# A nanobody against an archaeal ArnR1-like winged helix protein

The surface this nanobody covers is mostly helical and draws on both ends of its target, an ArnR1-like winged helix-turn-helix domain-containing protein from Archaea. It combines exposed hydrophobic side chains with a cluster of positive charges. All structures and binding effects here are computed rather than measured, so they may be mistaken.

Target sequence: MMTDWDNISFIVRNKNRRAVFEALENPKTPTNLSEELKINIGFVSNLLIELQERKMIECLSPNEKRNRFYKVTKEGKKIKQLIKKQLFK

Starting nanobody sequence: QVQLVESGGGLVQPGGSLRLSCAASGFTIVYYAMGWYRQAPGKQRELVARFSIVSGIKYADSVKGRFTISGDNAKNTVYLQMNSLKPEDTAVYYCNAKEQDDSPGDKADNYWGQGTQVTVSS

Folding the sequences together gives this model.
Amino acid sequence: MMTDWDNISFIVRNKNRRAVFEALENPKTPTNLSEELKINIGFVSNLLIELQERKMIECLSPNEKRNRFYKVTKEGKKIKQLIKKQLFK
Amino acid sequence: QVQLVESGGGLVQPGGSLRLSCAASGFTIVYYAMGWYRQAPGKQRELVARFSIVSGIKYADSVKGRFTISGDNAKNTVYLQMNSLKPEDTAVYYCNAKEQDDSPGDKADNYWGQGTQVTVSS
Repeated sequence: MMTDWDNISFIVRNKNRRAVFEALENPKTPTNLSEELKINIGFVSNLLIELQERKMIECLSPNEKRNRFYKVTKEGKKIKQLIKKQLFK
Repeated sequence: QVQLVESGGGLVQPGGSLRLSCAASGFTIVYYAMGWYRQAPGKQRELVARFSIVSGIKYADSVKGRFTISGDNAKNTVYLQMNSLKPEDTAVYYCNAKEQDDSPGDKADNYWGQGTQVTVSS
């Protein structure tokens, strides 16, 4: 079982991964993210797979080939808040 | 344009306190390892305190219990509270920001402030 710290470190230590995770304030497609962040769509797709495997995000339309929207899960929202607050007590 | 601006240095008697500030612009401190280093004349620059969301907080042994690193994400500013100051704490104190990035082929940014003088003397 991954600890909260393991997930925080995983997300923060890779510049592109944290950018994708941060950009998902609202559901977005891989194309939306690629255009917004100026990251190659293949790299975006790989980052989404990694985040989904860690249950940080989920696909809202798993049956669709295109326009698959992703959103941050409940666990992912918890990690976002921990990233925002944890270091500056 | 990236900038780190230190302030709060000065002359203080032994046993006194100072609070250093490092105001950052051009980047968000949350994704950086933020740190304070110091350099006394004729000595190598040494870590005083550093924090990173990835690795947590680290202090030099010589300052543990006396110095506290903290930050205010809303102001994009990092602080060093220095209590029980000693003459051996006399140095120029530098703010450092190093990007947390393990991406292949990427260069992690590493920024330094201009430094602020702290002098502890009777």

Residues are numbered sequentially along each chain, with no antibody numbering scheme. At the start, the binder's CDR1 sets Tyr31 against the target's Val12, Arg18 and Glu22. CDR2 meets the target's Trp5, Ile8, Val12, Ile83, Leu87 and Phe88, while CDR3 runs along its basic patch from Arg13 to Arg18. Each candidate is built on the current lead, the best design so far, and compared with it.

## Across the binding loops

The prediction for Y31V/S55E is impaired binding. In the starting design, the binder's Tyr31 lies against the target's Val12, Arg18 and Glu22 and hydrogen-bonds to Glu22, while Ser55 only grazes the target's Trp5. The candidate cannot be placed reliably, so its contacts are unknown. Valine lacks the reach and hydroxyl of tyrosine, a plausible cost, though the new glutamate may also matter.

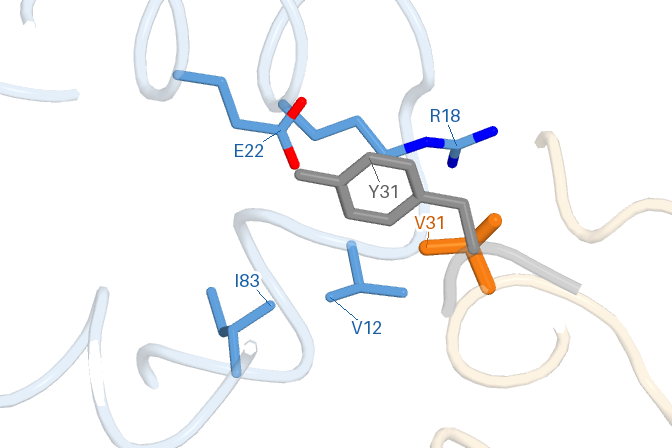
Y31V beside the target's Val12, Arg18, Glu22 and Ile83, with the old side chain gray, the new one orange and target residues blue. In every panel, a dashed line is a polar contact in that particular model; the discussion ignores those that don't recur across predictions.

The G56L/E99W change is expected to hurt binding. The binder's Glu99 forms salt bridges with the target's Lys15 and Arg18, and Gly56 sits at the fringe of the target's Trp5. Again no dependable complex emerges. Tryptophan cannot replace those charge pairs, and leucine restricts a backbone that glycine leaves flexible, so either swap could be responsible.

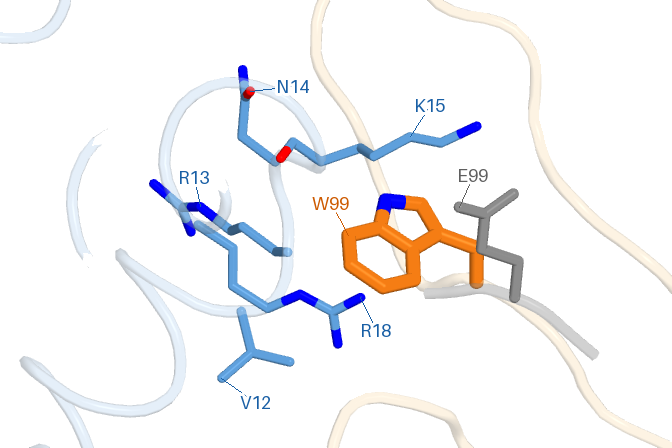
E99W with the target's Val12, Arg13, Asn14, Lys15 and Arg18.

V54I is worth a look, as it leaves predicted binding about the same. The binder's Val54 makes a backbone hydrogen bond to the target's Trp5, whereas Ile54 rests against the target's Val12 and Arg13. One interaction seems to be traded for another of similar value, and the starting design remains the current lead.

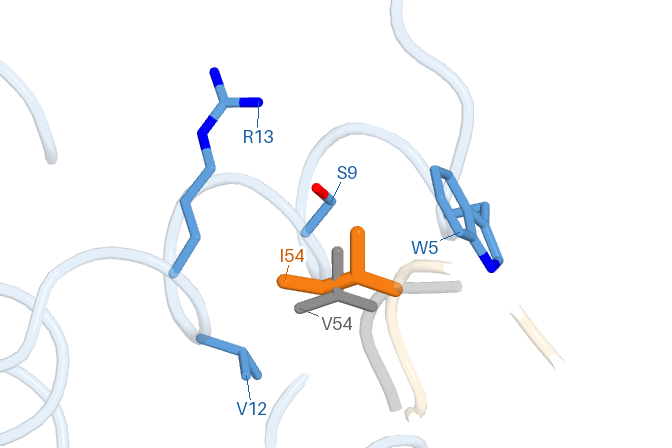
V54I near the target's Trp5, Ser9, Val12 and Arg13.

Binding is evaluated for I53L/Q100L, which is predicted to help greatly. The binder's Leu53 keeps the contacts of Ile53 with the target's Ile8, Val12 and Leu87, but not Ile83. Leu100 retains the backbone hydrogen bond that Gln100 makes to the target's Arg18 and adds contact with Val12. The binder's Asp102 also gains a hydrogen bond to the target's Asn14. Covering Val12 with a nonpolar side chain is a reasonable explanation, although neither swap is tested alone. Both enter the current lead.

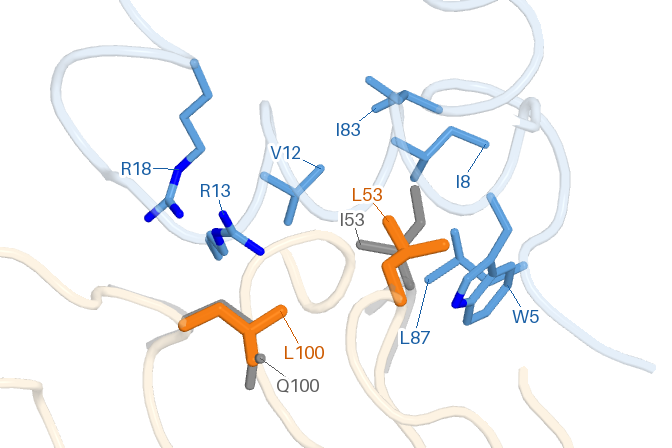
I53L/Q100L among the target's Trp5, Ile8, Val12, Arg13, Arg18, Ile83 and Leu87.

## Positions 31 and 51 and their neighbours

Modelling V30I/Y31F/S55G gives weaker binding. The binder's Phe31 touches the target's Val12, Arg18 and Glu22 as tyrosine does, but has no hydroxyl to offer Glu22. Position 30 stays marginal to the target's Val12 and Ile83, and Gly55 gives up a faint contact with Trp5. The missing hydrogen bond is the likeliest cost among these changes.

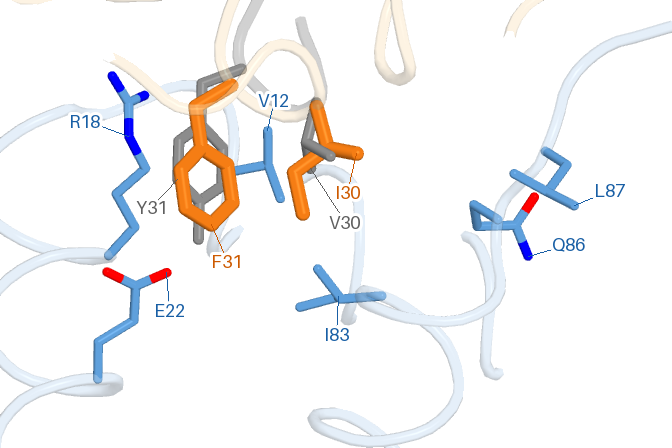
V30I and Y31F with the target's Val12, Arg18, Glu22, Ile83, Gln86 and Leu87.

The Y31G/F51H change hurts predicted binding severely, and the binder has no reliable placement. Glycine removes the whole side chain that spans the target's Val12, Arg18 and Glu22. Histidine puts a smaller, more polar ring where the binder's Phe51 meets the target's Phe88. Losing the tyrosine could well leave a gap, but the two effects cannot be separated.

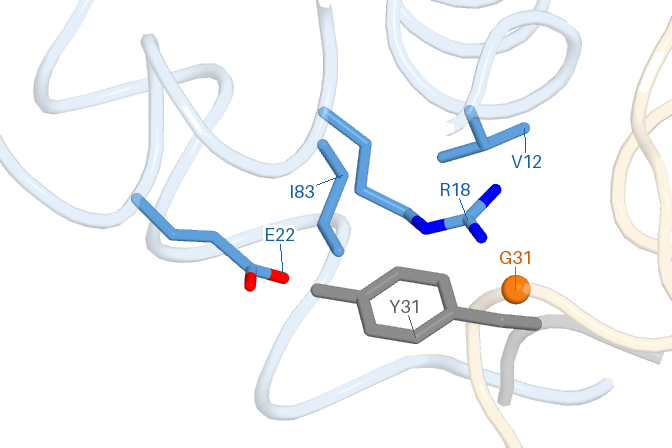
Y31G beside the target's Val12, Arg18, Glu22 and Ile83.

Y31F/F51M/S55Y merits a look, as it is predicted to impair binding. The binder's Phe31 keeps the ring's contacts and adds the target's Ile83, yet again lacks the hydrogen bond to Glu22. Met51 still touches the target's Phe88, and Tyr55 only brushes Arg13. The binder's Asp102 also loses its bond to the target's Asn14. Both phenylalanine candidates suggest that a ring alone is not enough at position 31, though each carries other swaps.

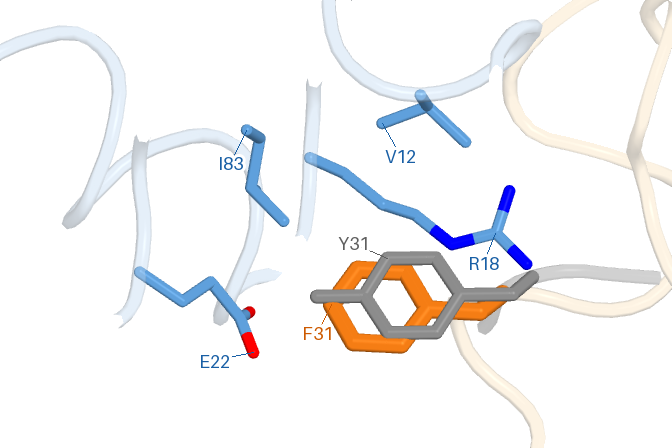
Y31F against the target's Val12, Arg18, Glu22 and Ile83.

Binding is assessed for F51Q, which helps in the prediction. Where the binder's Phe51 touches only the target's Phe88, Gln51 lies against both Leu87 and Phe88 and hydrogen-bonds to the backbone of Leu87. The binder's Ile29 also comes into contact with both residues, and its framework Asn73 with Phe88. These target residues sit in a loop, where backbone groups are often free to pair, so a polar tip can suit an apparently greasy site. This single swap joins the current lead.

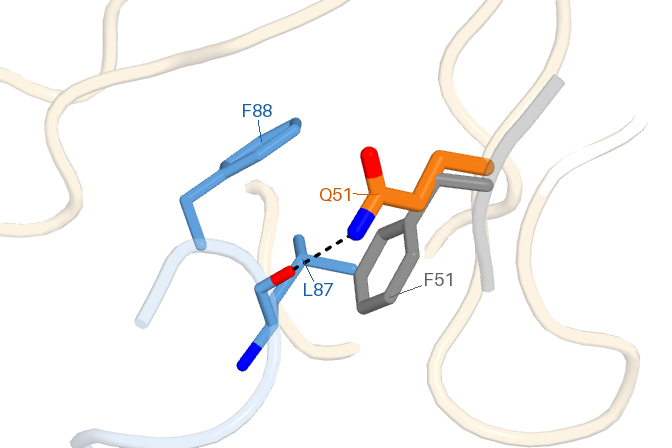
F51Q with the target's Leu87 and Phe88.

## The basic patch and the C-terminal end

The computed result for Q51M/D102R/S103L is much weaker binding, with no trustworthy complex. In the current lead, the binder's Asp102 forms a salt bridge and a backbone-to-backbone hydrogen bond with the target's Arg13, and both Asp102 and Ser103 hydrogen-bond to the target's Asn14. Arginine brings positive charge to an already positive patch, and leucine has no polar group for Asn14. Methionine cannot reproduce the bond from Gln51 to the target's Leu87 either. All three may contribute.

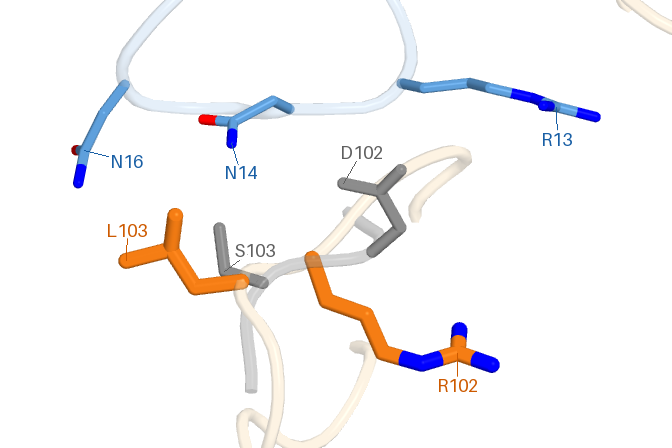
D102R and S103L near the target's Arg13, Asn14 and Asn16.

The T28D/L53I/V54L change is predicted to help binding. The binder's Thr28 has no lasting partner, whereas Asp28 forms a salt bridge with the target's Lys84, which the binder's Val30 now touches too. Leu54 extends the contact of valine with the target's Arg13 to Ser9 and Val12. Ile53 keeps the target's Gln86 and Leu87, loses Ile8 and Val12, and leans on Trp5 in place of a backbone hydrogen bond. The bond between the binder's Asp102 and the target's Asn14 drops out. The new charge pair and wider coverage probably outweigh these losses, and all three swaps pass into the current lead.

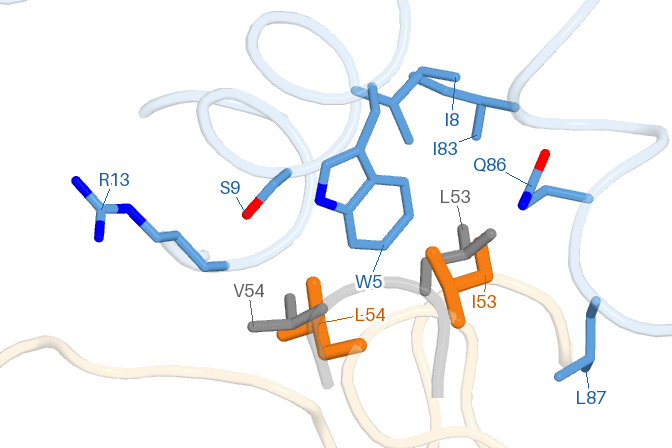
L53I and V54L with the target's Trp5, Ile8, Ser9, Arg13, Ile83, Gln86 and Leu87.

I29L deserves a look, as it reduces predicted binding. The binder's Ile29 touches the target's Leu87 and Phe88, but Leu29 reaches only Phe88. Nearby, the binder's Val30 shifts from the target's Lys84 and Leu87 to Ile83, and Ile53 moves from Trp5 to Ile8. Leucine and isoleucine are equal in size, so the position of the branch appears to matter.

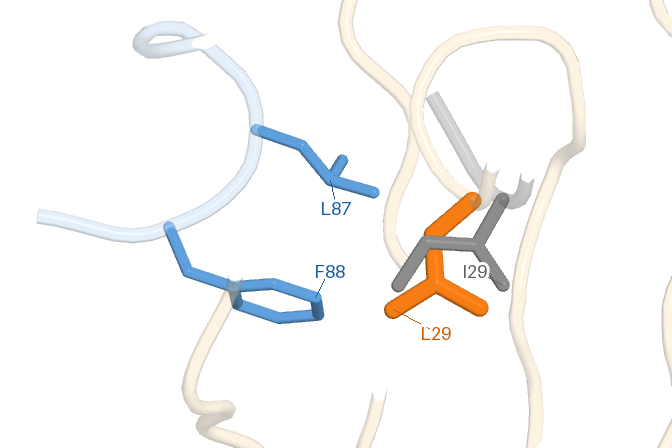
I29L beside the target's Leu87 and Phe88.

## Along CDR3, with a return to CDR1

Binding is computed for D106Y/K107R, which hurts it. The binder's Asp106 only skims the target's Asn16, while Tyr106 lies against Lys15 and hydrogen-bonds to it. Arg107 loses the light contact that Lys107 has with the same residue. Meanwhile, the binder's Glu99 loses its salt bridge to the target's Lys15. The tyrosine may be displacing a more valuable partner, so a new contact need not be a net gain.

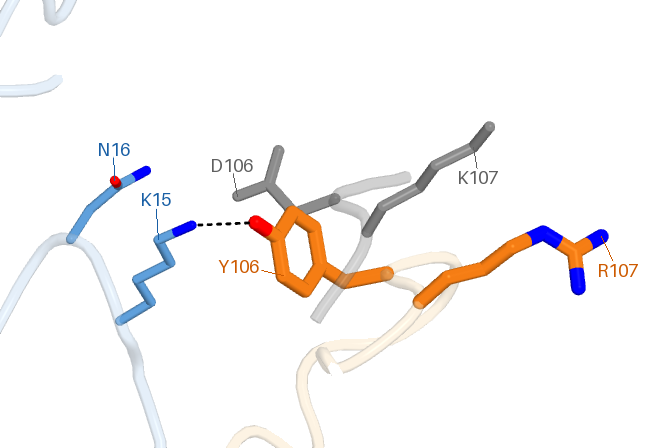
D106Y/K107R near the target's Lys15 and Asn16.

The prediction for D106T is essentially unaltered binding. Like aspartate, the binder's Thr106 sits at the very edge of the target's Asn16. The negative charge here appears dispensable, and the current lead stays as it is.

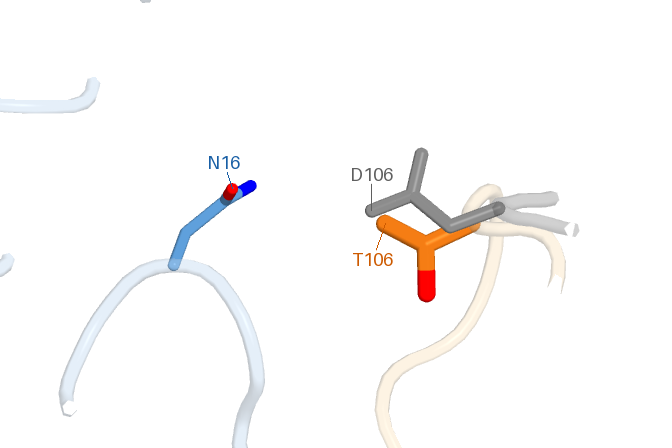
D106T beside the target's Asn16.

The D102L/D106L change is expected to hurt binding badly. The binder's Leu102 keeps the backbone hydrogen bond to the target's Arg13 but loses the salt bridge and side-chain contact. Leu106 drifts out of touch with the target. Farther away, the binder's Ile29 and Ile53 both lose the target's Leu87. Since position 106 tolerates losing its charge, Asp102 is the likelier source of the drop, though leucine at 106 is not tested alone.

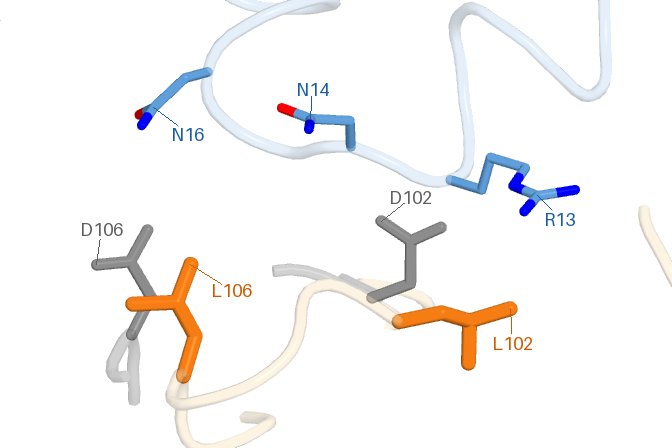
D102L/D106L with the target's Arg13, Asn14 and Asn16.

I29V/Y32F is worth examining, as it impairs modelled binding. The binder's shorter Val29 keeps the target's Leu87 but loses Phe88. Phe32 gives up the slight contact of Tyr32 with Leu87, and the binder's Val30 loses that residue too. Together with I29L, this suggests that isoleucine has the right shape to span both target side chains.

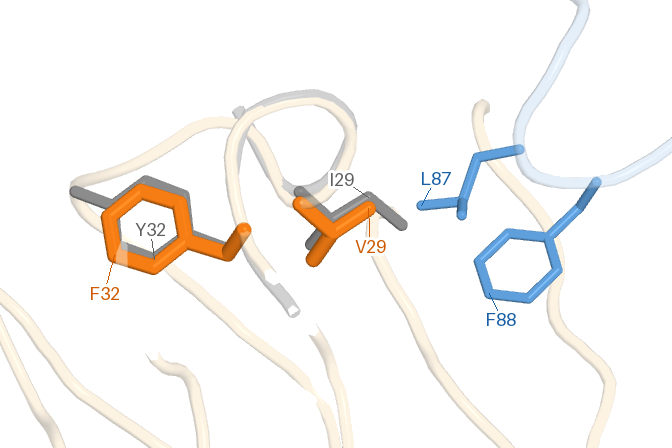
I29V/Y32F near the target's Leu87 and Phe88.

Binding is evaluated for S103D/D106T, which is predicted to help. The binder's Ser103 hydrogen-bonds to the target's Asn14, whereas Asp103 hardly reaches it and Asp102 takes up the bond. The binder's Lys107 gains a backbone hydrogen bond to the target's Lys15, and Ile53 regains Val12. Thr106 remains peripheral. Because D106T alone is neutral on the same design, the gain points to S103D, alone or in combination. Its charge may suit the basic patch or help reposition the loop. Both swaps enter the current lead.

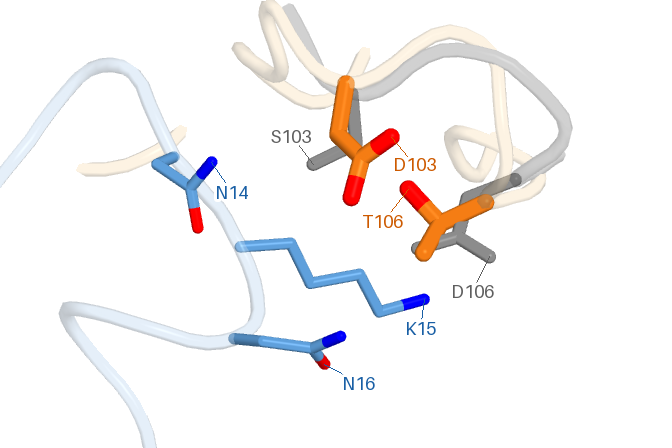
S103D/D106T with the target's Asn14, Lys15 and Asn16.

## CDR2 between the target's two ends

The modelled outcome for Q51F/K107P is impaired binding. The binder's Phe51 keeps contact with the target's Phe88 but loses the hydrogen bond to the Leu87 backbone, and the binder's Ile29 slips off Leu87. Pro107, which has no backbone NH, loses the bond that Lys107 makes to the target's Lys15. The result agrees with the earlier preference for glutamine at 51, although proline may share the cost.

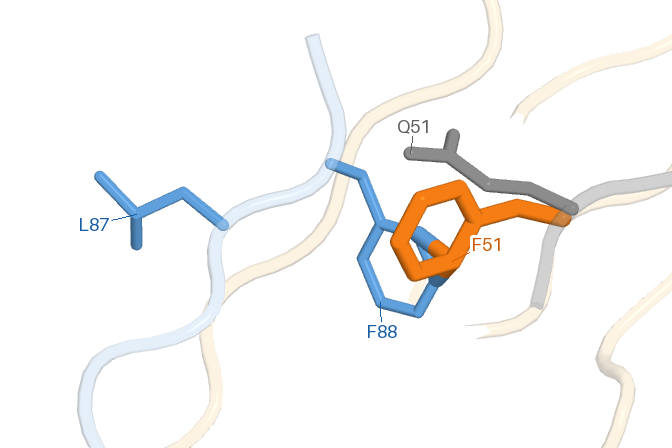
Q51F beside the target's Leu87 and Phe88.

The I53L/L54Y change is predicted to hurt binding sharply. The binder's Leu53 keeps the target's Val12, Gln86 and Leu87 but loses Trp5. Tyr54 touches only the target's Arg13, leaving the Ser9 and Val12 contacts of Leu54 behind. The binder's Asn73 also loses hydrogen bonds to the target's backbone at Lys85 and Phe88. Leucine at 53 appears in earlier leads, so the bulky ring at 54 is the stronger suspect, perhaps shifting the binder on the target.

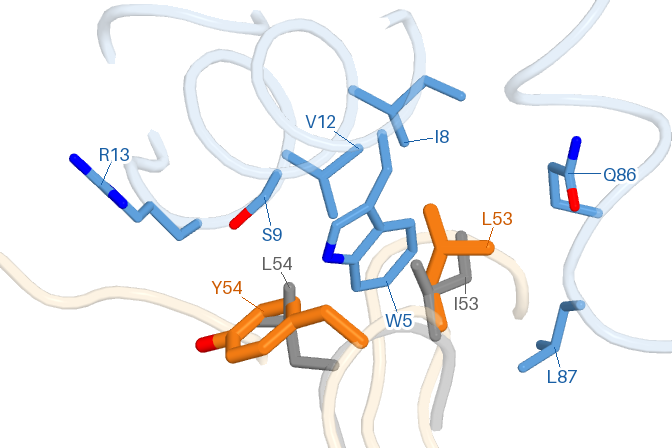
I53L/L54Y among the target's Trp5, Ile8, Ser9, Val12, Arg13, Gln86 and Leu87.

## What this target wants

The best design overall is the S103D/D106T candidate, which carries T28D/F51Q/V54L/Q100L/S103D/D106T relative to the start. It is predicted to bind far better than the starting design, and its interface is modelled with confidence.

Final nanobody sequence: QVQLVESGGGLVQPGGSLRLSCAASGFDIVYYAMGWYRQAPGKQRELVARQSILSGIKYADSVKGRFTISGDNAKNTVYLQMNSLKPEDTAVYYCNAKELDDDPGTKADNYWGQGTQVTVSS

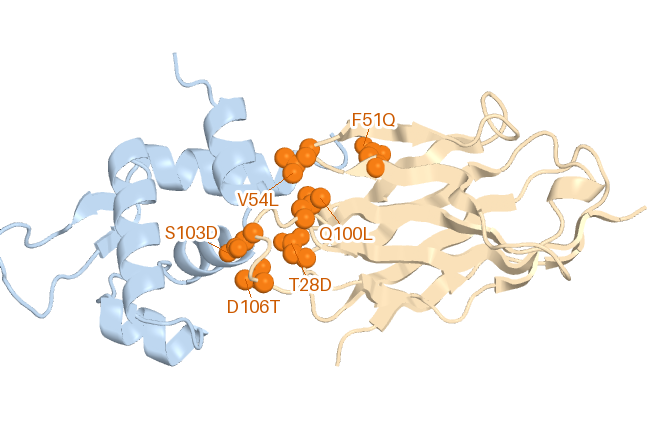
The final complex, with the target pale blue, the binder pale orange and side chains that differ from the start shown as orange spheres.

At the basic patch, the predictions favor acidic side chains. The binder's Asp102 pairs with the target's Arg13, Glu99 with Lys15 and Arg18, and Asp109 with Lys15. Aspartate is also favored at binder position 103, while 106 accepts aspartate or threonine.

Around the target's Val12, they favor the binder's Tyr31, whose hydroxyl reaches Glu22, and medium-sized aliphatic residues at 53 and 54. Leu100 belongs to the largest predicted gain, though its Val12 contact does not persist in the final model. At the target's C-terminal end, they favor the binder's Ile29 across Leu87 and Phe88, Gln51 bonded to the Leu87 backbone, and probably Asp28 opposite Lys84. The framework's Asn73 and Val78 complete that contact.

The predictions argue against removing the binder's negative charge at 99 or 102, replacing Tyr31, reshaping Ile29, or putting tyrosine at 54 or 106. The evidence is most direct at 29 and 51, where single swaps change the outcome. The other preferences rest largely on swaps made together.